# A nanobody on the helical face of a response regulator

The target is a response regulator from Flavobacteriaceae, a member of a family of bacterial signalling proteins, and the sequence shown may be one domain of it. The binder is a nanobody, whose three variable loops are called CDR1, CDR2 and CDR3. Both chains are numbered sequentially from their first residue.

Target sequence: MSKNILIVHSDQGVSFLLKKMLELPNVHYIVKRTYEEVANAISNNYFDLILTDAAINGNFLFQYIEDLKSNAPKTRIIVMSQMDQYSIKASLKKLGVRDFISLPVNFPKVKSLISNYI

Starting nanobody: QVQLQESGGGLVQPGGSLRLSCAASGSTSRIGRMGWYRQAPGKQREQVATILRLGRAFYADSVKGRFTISRDNAKNTVYLQMNSLKPEDTAVYYCNAHYRPTERTVDQSWGQGTQVTVSS

Backbone model:
């Protein structure tokens, strides 16, 4: 069964690397760079997983997470955060986000983690 | 299925106001994003405003500050308040809704449209 994963990141180079290095059989990666694009994507498609940066173009995820959870309640959200983003992670945890991965990405470890989630 | 019925269009002078309404009916599926699009003669349909289930809204640049989208989830209805109307706002306005027929599917519905004419 094919799985759809939404990657949310403002940098095209990072997004390209993520798609290439996290490639999995029967997994389709869709990339969006703004929260408006994300809102459109989750309205138009079902996603098994959202892999998102903690901030998109200066707007932190905690400002939009309730909208995402409301519009895609069955979709698991994994947040990519740097080790020094403690206050952002704390805010997201208060809003019920439990799944974080560290930057820079350890691709084999993350690929295995994604495989277990989907 | 979700059916959409627009109302509130009409003829108005420049600078005037209109309020469009769009009521959704049909299946018990949860409705997500709703919105308004418009199409003038000879032009492509364009997005005017969209609104998420919890009220976050997005607007086309041409209508920011003049139009306000809102929704009443208890009535499954979306509204477009159009102020300071200009002749270039003349178009057929279409309601759109996205909904989930099943857990893993997303679909959308369109209304038949309502005419807005801004003229002296």
């Amino acid at each position: 069964m094919s799985k759809n994963i939404l990657i949310v990141h403002s940098d095209q180079g990072v997004s390209f690397l993520l798609k290439k290095m996290l490639e999995l059989p029967n997994v389709h990666y869709i990339v969006k760079r703004t929260y408006e694009e994300v809102a459109n994507a989750i309205s138009n498609n079902y996603f098994d997983l959202i892999l998102t940066d903690a901030a998109i173009n200066g707007n932190f995820l905690f400002q939009y997470i309730e909208d995402l959870k409301s519009n895609a309640p069955k979709t698991r959200i994994i947040v990519m955060s740097q080790m020094d983003q403690y206050s952002i992670k704390a805010s997201l945890k208060k809003l019920g986000v439990r799944d974080f991965i560290s930057l820079p990405v350890n691709f084999p470890k993350v690929k295995s983690l994604i495989s277990n989630y989907i | 299925q979700v059916q959409l019925q627009e109302s509130g269009g009409g003829l108005v002078q420049p600078g005037g106001s209109l309020r469009l309404s769009c009521a959704a009916s049909g299946s018990t599926s949860r409705i997500g994003r709703m919105g308004w699009y418009r199409q003038a003669p000879g032009k492509q349909r364009e997005q005017v405003a969209t609104i998420l289930r919890l009220g976050r809204a997005f607007y086309a640049d041409s209508v920011k500050g003049r139009f306000t989208i809102s929704r009443d989830n208890a009535k499954n209805t979306v509204y477009l308040q159009m102020n300071s109307l200009k002749p270039e706002d003349t178009a057929v306005y279409y309601c759109n809704a996205h909904y989930r027929p099943t857990e893993r599917t997303v679909d959308q519905s369109w209304g038949q449209g309502t005419q807005v004419t801004v003229s002296s």

Every structure and every outcome below is computed by a structure prediction model; none has been tested at the bench.

## The site on the target

In the starting model, the nanobody lies across two helical stretches of the target, one from Glu36 to Asn44 and the other from Gln63 to Asn71, and reaches the loop around Tyr46 and Asp48. CDR2 spans both helices, CDR1 sits near Asn40 and Ser70, and CDR3 extends towards the loop. Much of the binder's surface here is arginine, facing the target's acidic and polar side chains. Each mutant is compared with the incumbent, the best design so far, and replaces it only if it scores above it.

## CDR2 across the two helices

The first mutant carries one change, Phe58Val. It is predicted to bind far more weakly, so the starting design remains the incumbent. Phe58 of the binder rests on target Glu36 and Ala39; with valine, the model no longer settles on a reliable complex. Valine is smaller and lacks the aromatic ring, so it probably fills this contact less well.

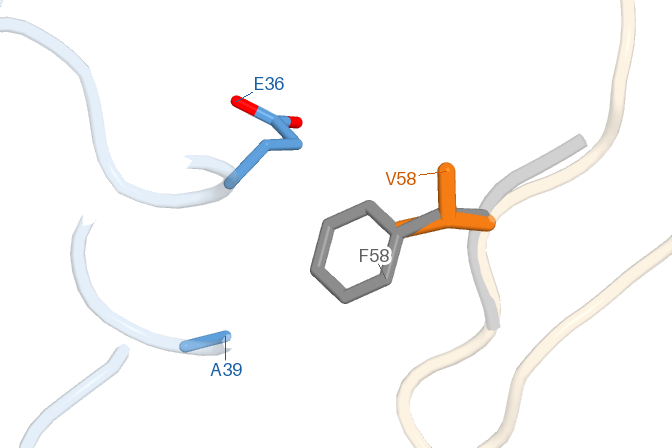
Close-up of Phe58Val near target Glu36 and Ala39, with the old side chain in gray, the new one in orange and the target's residues in blue. Only one of the repeated predictions is pictured each time, with dashes for its possible hydrogen bonds; the text follows the consensus of the predictions, so the two can differ.

The next mutant combines Gly32Lys in CDR1 with Leu54Ile in CDR2. It scores far below the incumbent, which stays. Gly32 only grazes target Asn71, while Leu54 lies against Glu66 and Ser70. Neither new side chain can be placed dependably. Lysine adds bulk and charge where there was no side chain, which may be disruptive, but the pair cannot be separated.

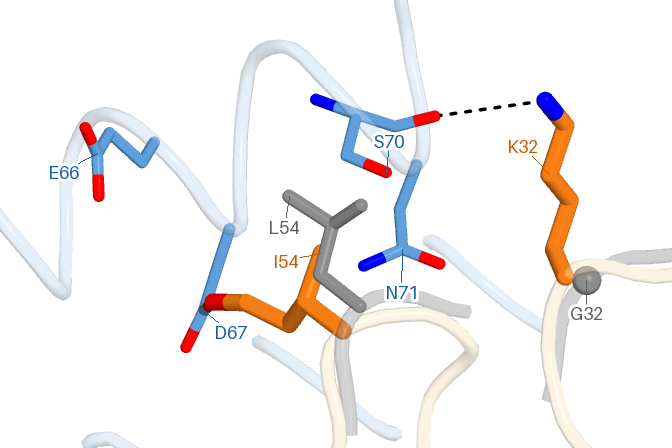
Close-up of Leu54Ile and Gly32Lys, with target Glu66, Asp67, Ser70 and Asn71.

## Arginines facing Asp67 and Asp48

Here Arg56Tyr in CDR2 is paired with Arg104Asn in CDR3. The double mutant is predicted to impair binding severely, and the incumbent is kept. Arg56 hydrogen-bonds to the backbone of target Gln63, touches Tyr64 and forms a salt bridge with Asp67. Arg104 pairs with Asp48 and packs against Tyr46, despite lying near the like-charged Lys3. The prediction for the mutant is too uncertain to show new contacts. Neither replacement carries a positive charge, so losing both salt bridges is a likely cause.

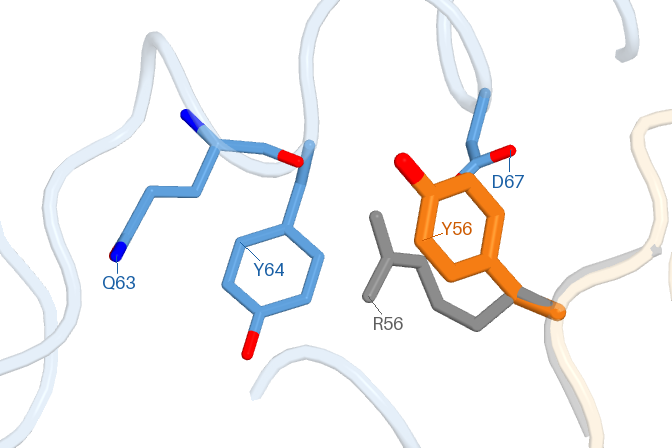
Close-up of Arg56Tyr, laid onto the earlier design's pose, with target Gln63, Tyr64 and Asp67.

Another mutant joins Arg33Leu in CDR1 to Phe58Ser in CDR2. Its score falls far below the incumbent's, and neither change is carried forward. Arg33 hydrogen-bonds to target Asn40 and packs on Asn40 and Ser43; Phe58 covers Glu36 and Ala39. No trustworthy arrangement replaces these contacts. Leucine cannot make the hydrogen bond and serine is much smaller than phenylalanine, so either change could contribute.

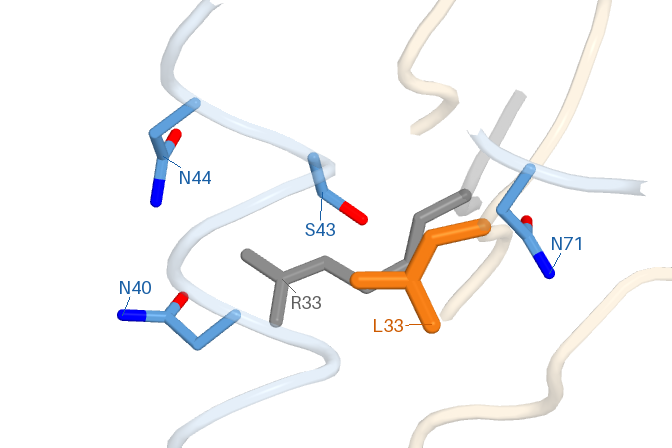
Close-up of Arg33Leu, with target Asn40, Ser43, Asn44 and Asn71.

Leu54Asn and Arg56Phe come together in the following mutant, both in CDR2. It is predicted to bind far more weakly than the incumbent, which is unchanged. Leu54 packs against target Glu66 and Ser70, and Arg56 holds Gln63 and Asp67 by polar contacts. The modelled interface becomes unreliable. Phenylalanine has no charge to offer Asp67, a plausible part of the loss, though the effect of Leu54Asn is not isolated.

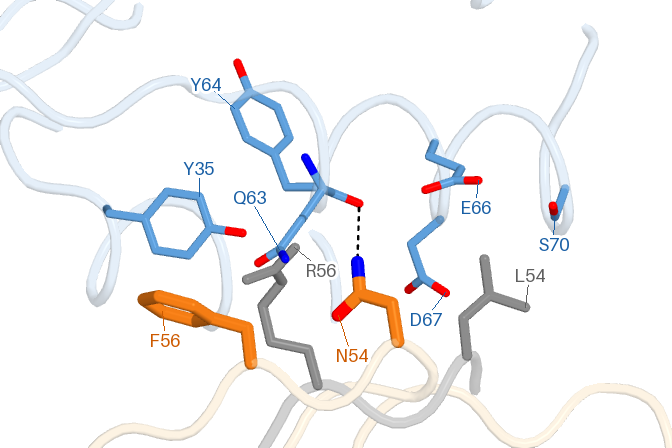
Close-up of Arg56Phe and Leu54Asn, with target Tyr35, Gln63, Tyr64, Glu66, Asp67 and Ser70.

Phe58Ile is tried alongside Arg104Asn. This mutant also scores far below the incumbent, and the starting design stays in place. The old contacts are those of Phe58 with target Glu36 and Ala39, and of Arg104 with Tyr46 and Asp48. Their replacements have no dependable position. Isoleucine is greasy but not aromatic and asparagine is uncharged, so both contacts may suffer.

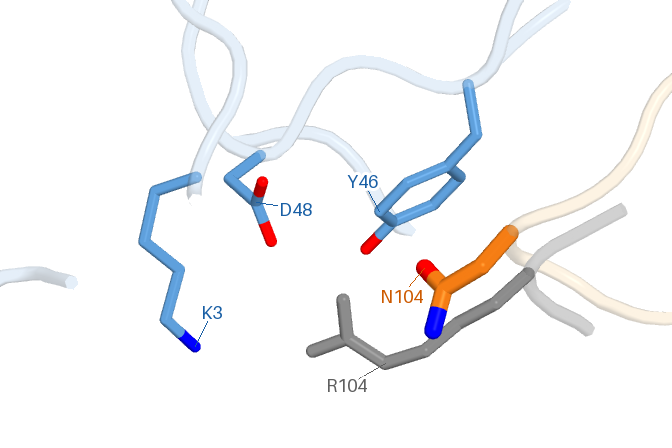
Close-up of Arg104Asn, laid onto the earlier design's pose, with target Lys3, Tyr46 and Asp48.

## The Glu66 and Ser70 edge

A single change, Leu54Arg, defines the next mutant. It is predicted to bind more tightly and becomes the incumbent. Arg54 keeps the packing that Leu54 had on target Glu66 and Ser70 and adds a salt bridge with Glu66. A positive side chain beside an acidic one probably accounts for the gain.

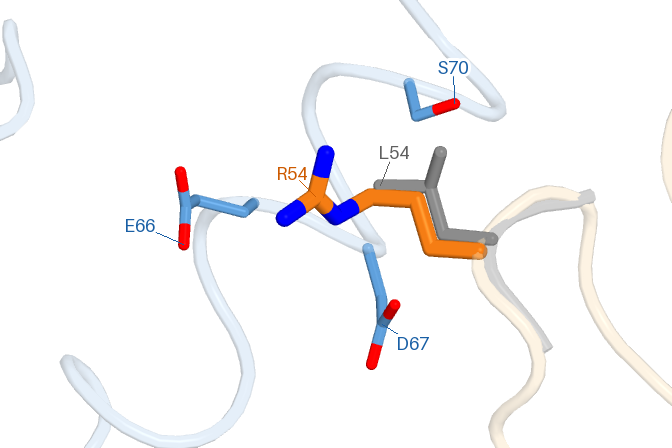
Close-up of Leu54Arg, with target Glu66, Asp67 and Ser70.

On this new background, Phe58Ser is combined with Arg104Asp. The mutant is predicted to impair binding greatly, so the Arg54 design remains the incumbent. In that design Arg104 also hydrogen-bonds to target Tyr46, besides its salt bridge with Asp48. The mutant yields no dependable interface. Aspartate would set a negative charge near Asp48, a likely source of repulsion, while serine gives up the aromatic contact at position 58; the two effects remain entangled.

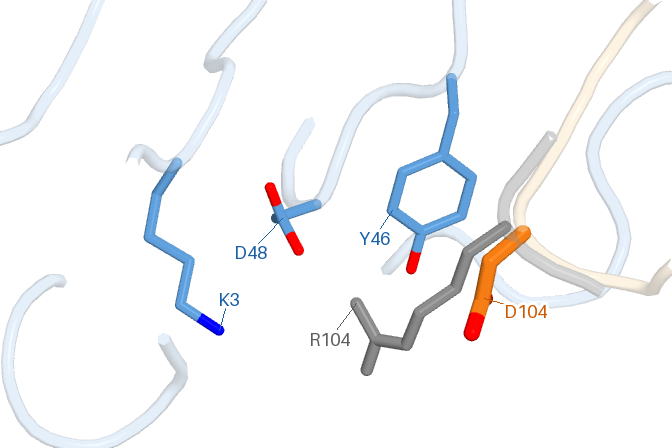
Close-up of Arg104Asp, laid onto the earlier design's pose, with target Lys3, Tyr46 and Asp48.

Arg54Gly is next paired with His98Phe in CDR3. The result scores far below the incumbent, and Arg54 and His98 are retained. This time the contacts are readable: Gly54 only brushes target Asp67, losing Glu66 and Ser70. Phe98 packs on Ser43 and Asn44 but lacks the histidine's hydrogen bond to Asn44, while Arg33 gains one to that residue. Glycine has no side chain to reach Glu66, which probably matters, though the share of each change is unknown.

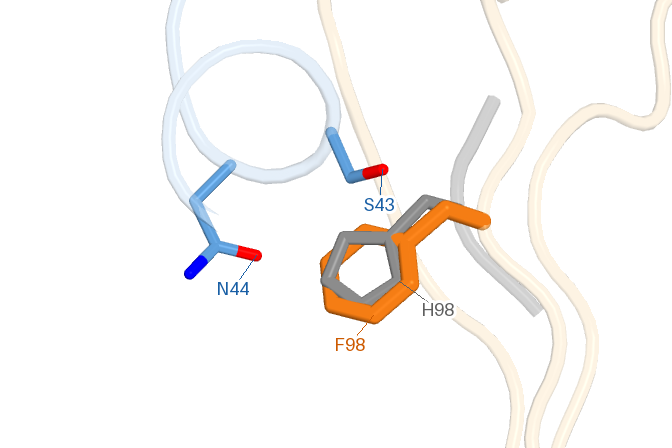
Close-up of His98Phe, with target Ser43 and Asn44.

## CDR3 and CDR1 around Asn71 and Asn40

Arg100Phe changes one CDR3 residue. The mutant is predicted to bind more weakly, by a plain margin, and the incumbent holds. Arg100 hydrogen-bonds to the backbone of target Ile42 and Asn71; Phe100 merely skims Asn71. Its side chain has no polar group to replace those bonds, the likely reason for the loss.

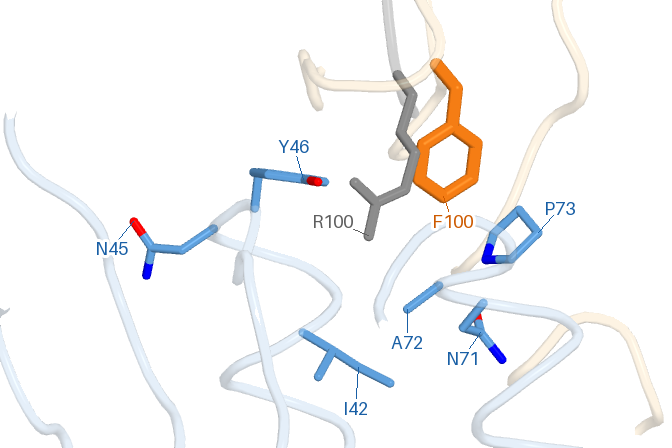
Close-up of Arg100Phe, with target Ile42, Asn45, Tyr46, Asn71, Ala72 and Pro73.

In CDR1, Arg33Phe is tested alone. It scores about level with the incumbent, so Arg33 is kept. The hydrogen bond to target Asn40 disappears, but Phe33 packs on Ala39 as well as Asn40 and Ser43, and Arg54 also comes to rest on Asp67. The added packing may offset the lost bond.

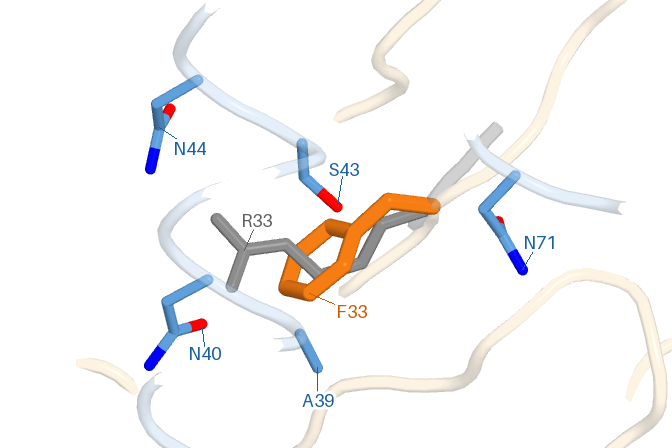
Close-up of Arg33Phe, with target Ala39, Asn40, Ser43, Asn44 and Asn71.

Glu103Asp and Arg104Leu alter neighbouring CDR3 residues. Together they are predicted to impair binding heavily, and neither is adopted. Glu103 packs on target Lys74, while Arg104 bonds to Tyr46 and Asp48. The mutant's own contacts cannot be read with any assurance. Leucine cannot form a salt bridge with Asp48, a probable weakness; aspartate keeps the charge of glutamate but is shorter, and its part is unclear.

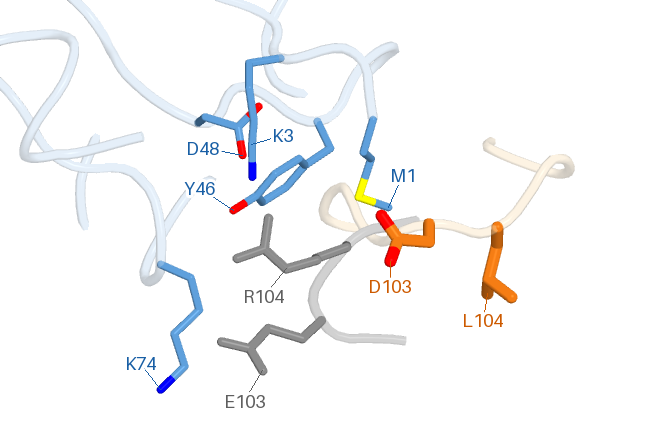
Close-up of Arg104Leu and Glu103Asp, laid onto the earlier design's pose, with target Met1, Lys3, Tyr46, Asp48 and Lys74.

## Returning to the helices

Position 54 changes again in Arg54Trp. The mutant is predicted to bind far more weakly, leaving Arg54 in the incumbent. Arg54 packs on target Glu66 and Ser70 and pairs with Glu66; the model finds no stable place for the tryptophan. Being large and uncharged, it probably cannot match that pairing.

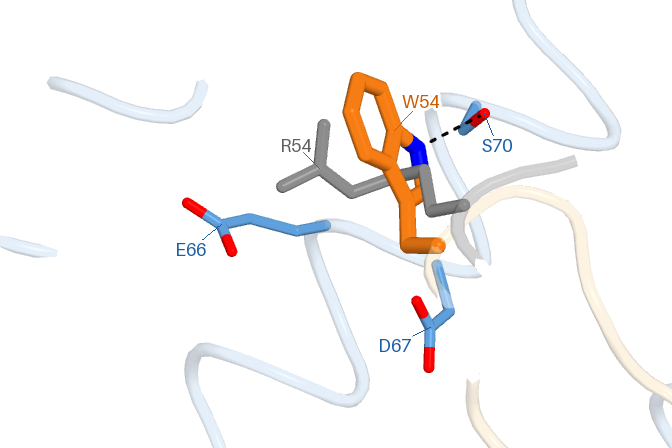
Close-up of Arg54Trp, with target Glu66, Asp67 and Ser70.

Arg56Asn and His98Tyr are introduced together. Their mutant falls far below the incumbent, which is again retained. Arg56 engages target Gln63, Tyr64 and Asp67, and His98 hydrogen-bonds to Asn44 while packing on Ser43. None of this survives in a reliable form. Asparagine lacks the charge that pairs with Asp67, a likely factor, but His98Tyr is not tested separately.

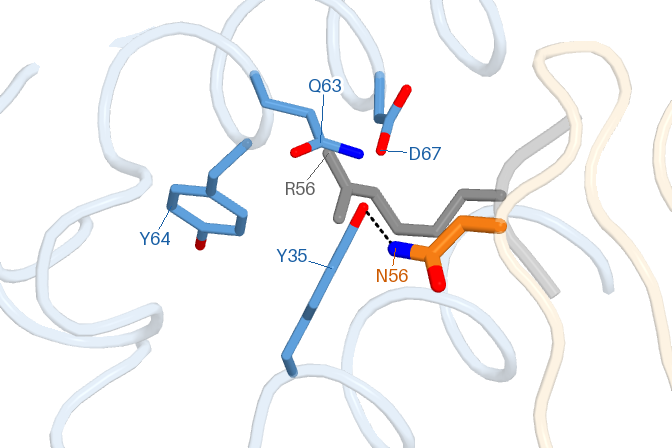
Close-up of Arg56Asn, with target Tyr35, Gln63, Tyr64 and Asp67.

Arg33Glu reverses the charge at the CDR1 position. It is predicted to impair binding severely, and Arg33 stays. The arginine's hydrogen bond to target Asn40 and its packing on Asn40 and Ser43 have no dependable successor. Glutamate can also hydrogen-bond, so the reversed charge is the likelier problem, although the contacts show no acidic partner for Arg33 and do not settle the matter.

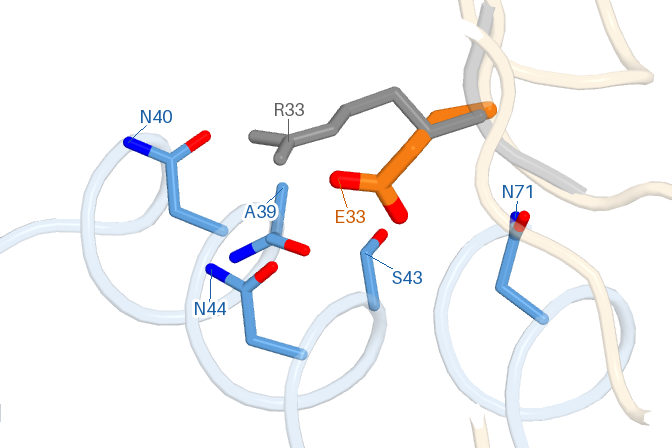
Close-up of Arg33Glu, laid onto the earlier design's pose, with target Ala39, Asn40, Ser43, Asn44 and Asn71.

Arg33Tyr is combined with Arg100Glu. This mutant scores far below the incumbent and is not carried forward. The model docks it differently: Tyr33 packs on target Phe62 and Leu95, while Glu100 touches Phe60 and Phe62 and hydrogen-bonds to the backbone of Leu61, Phe62 and Gln63. Losing the positive charge at both positions may disfavour the original pose, but the changes are not separated.

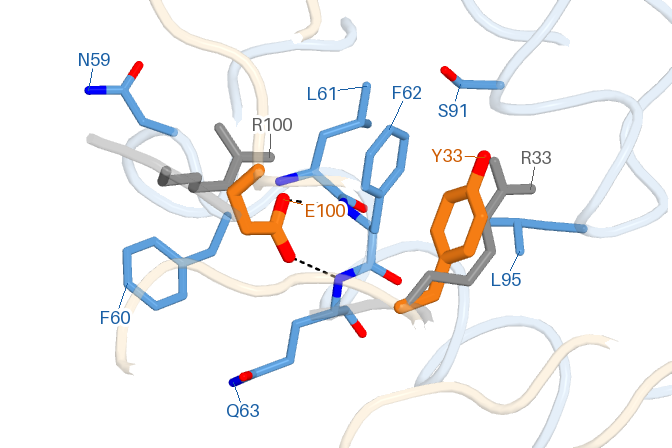
Close-up of Arg100Glu and Arg33Tyr, with the old binder laid onto the new pose and target Asn59, Phe60, Leu61, Phe62, Gln63, Ser91 and Leu95.

Arg53Asp in CDR2 is paired with Arg104Tyr in CDR3. The mutant is predicted to improve binding and becomes the incumbent. Arg53 had little contact with target Ser70 and Asn71; Asp53 hydrogen-bonds to both, despite lying near the like-charged Asp67. Tyr104 has no lasting contact, so the Asp48 salt bridge is gone. Nearby, Arg100 shifts its hydrogen bond to the backbone of Ser70, and Pro101 packs on Ile42. The new polar contacts of Asp53 may help, but the gain belongs to the pair.

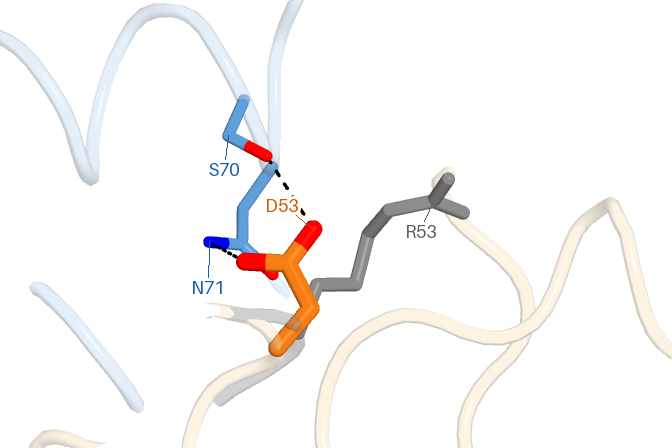
Close-up of Arg53Asp, with target Ser70 and Asn71.

## The assembled interface

The best design is this incumbent, which carries Arg53Asp, Leu54Arg and Arg104Tyr. It is predicted to bind far more tightly than the starting nanobody, and its modelled interface is confident.

Best nanobody: QVQLQESGGGLVQPGGSLRLSCAASGSTSRIGRMGWYRQAPGKQREQVATILDRGRAFYADSVKGRFTISRDNAKNTVYLQMNSLKPEDTAVYYCNAHYRPTEYTVDQSWGQGTQVTVSS

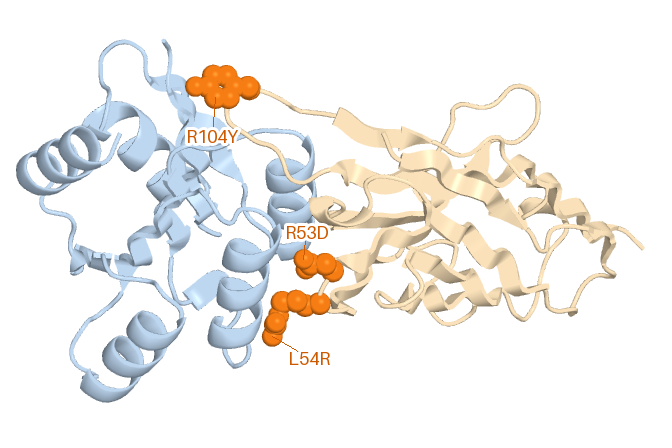
The whole final complex, with the target in pale blue, the binder in pale orange and the side chains that differ from the start as orange spheres.

## What this target wants from a binder

The predictions favor a binder that lays CDR2 across both helices and matches their polar and acidic residues. Position 58 wants phenylalanine against Tyr35, Glu36 and Ala39: valine alone is costly, and isoleucine and serine appear only in poor combinations. Position 54 wants a long, positive side chain for Glu66. Arginine improves on leucine there, while tryptophan fares badly.

At position 53, aspartate suits Ser70 and Asn71, though its benefit is known only together with Arg104Tyr. Position 100 favors arginine, which bonds to the target's backbone; phenylalanine is weaker. Position 33 tolerates arginine or phenylalanine near Asn40 and Ser43, but not glutamate.

Other lessons are looser. Arg56 and His98 are best kept, since their replacements appear only in failed combinations; in the final model Arg56 packs on Tyr35 rather than pairing with Asp67. At position 104, asparagine, aspartate and leucine all accompany large predicted losses, yet tyrosine belongs to the best design, so a salt bridge with Asp48 is not essential. The main things to avoid are trimming the aromatic at 58, removing the positive charge at 54 and placing a negative one at 33.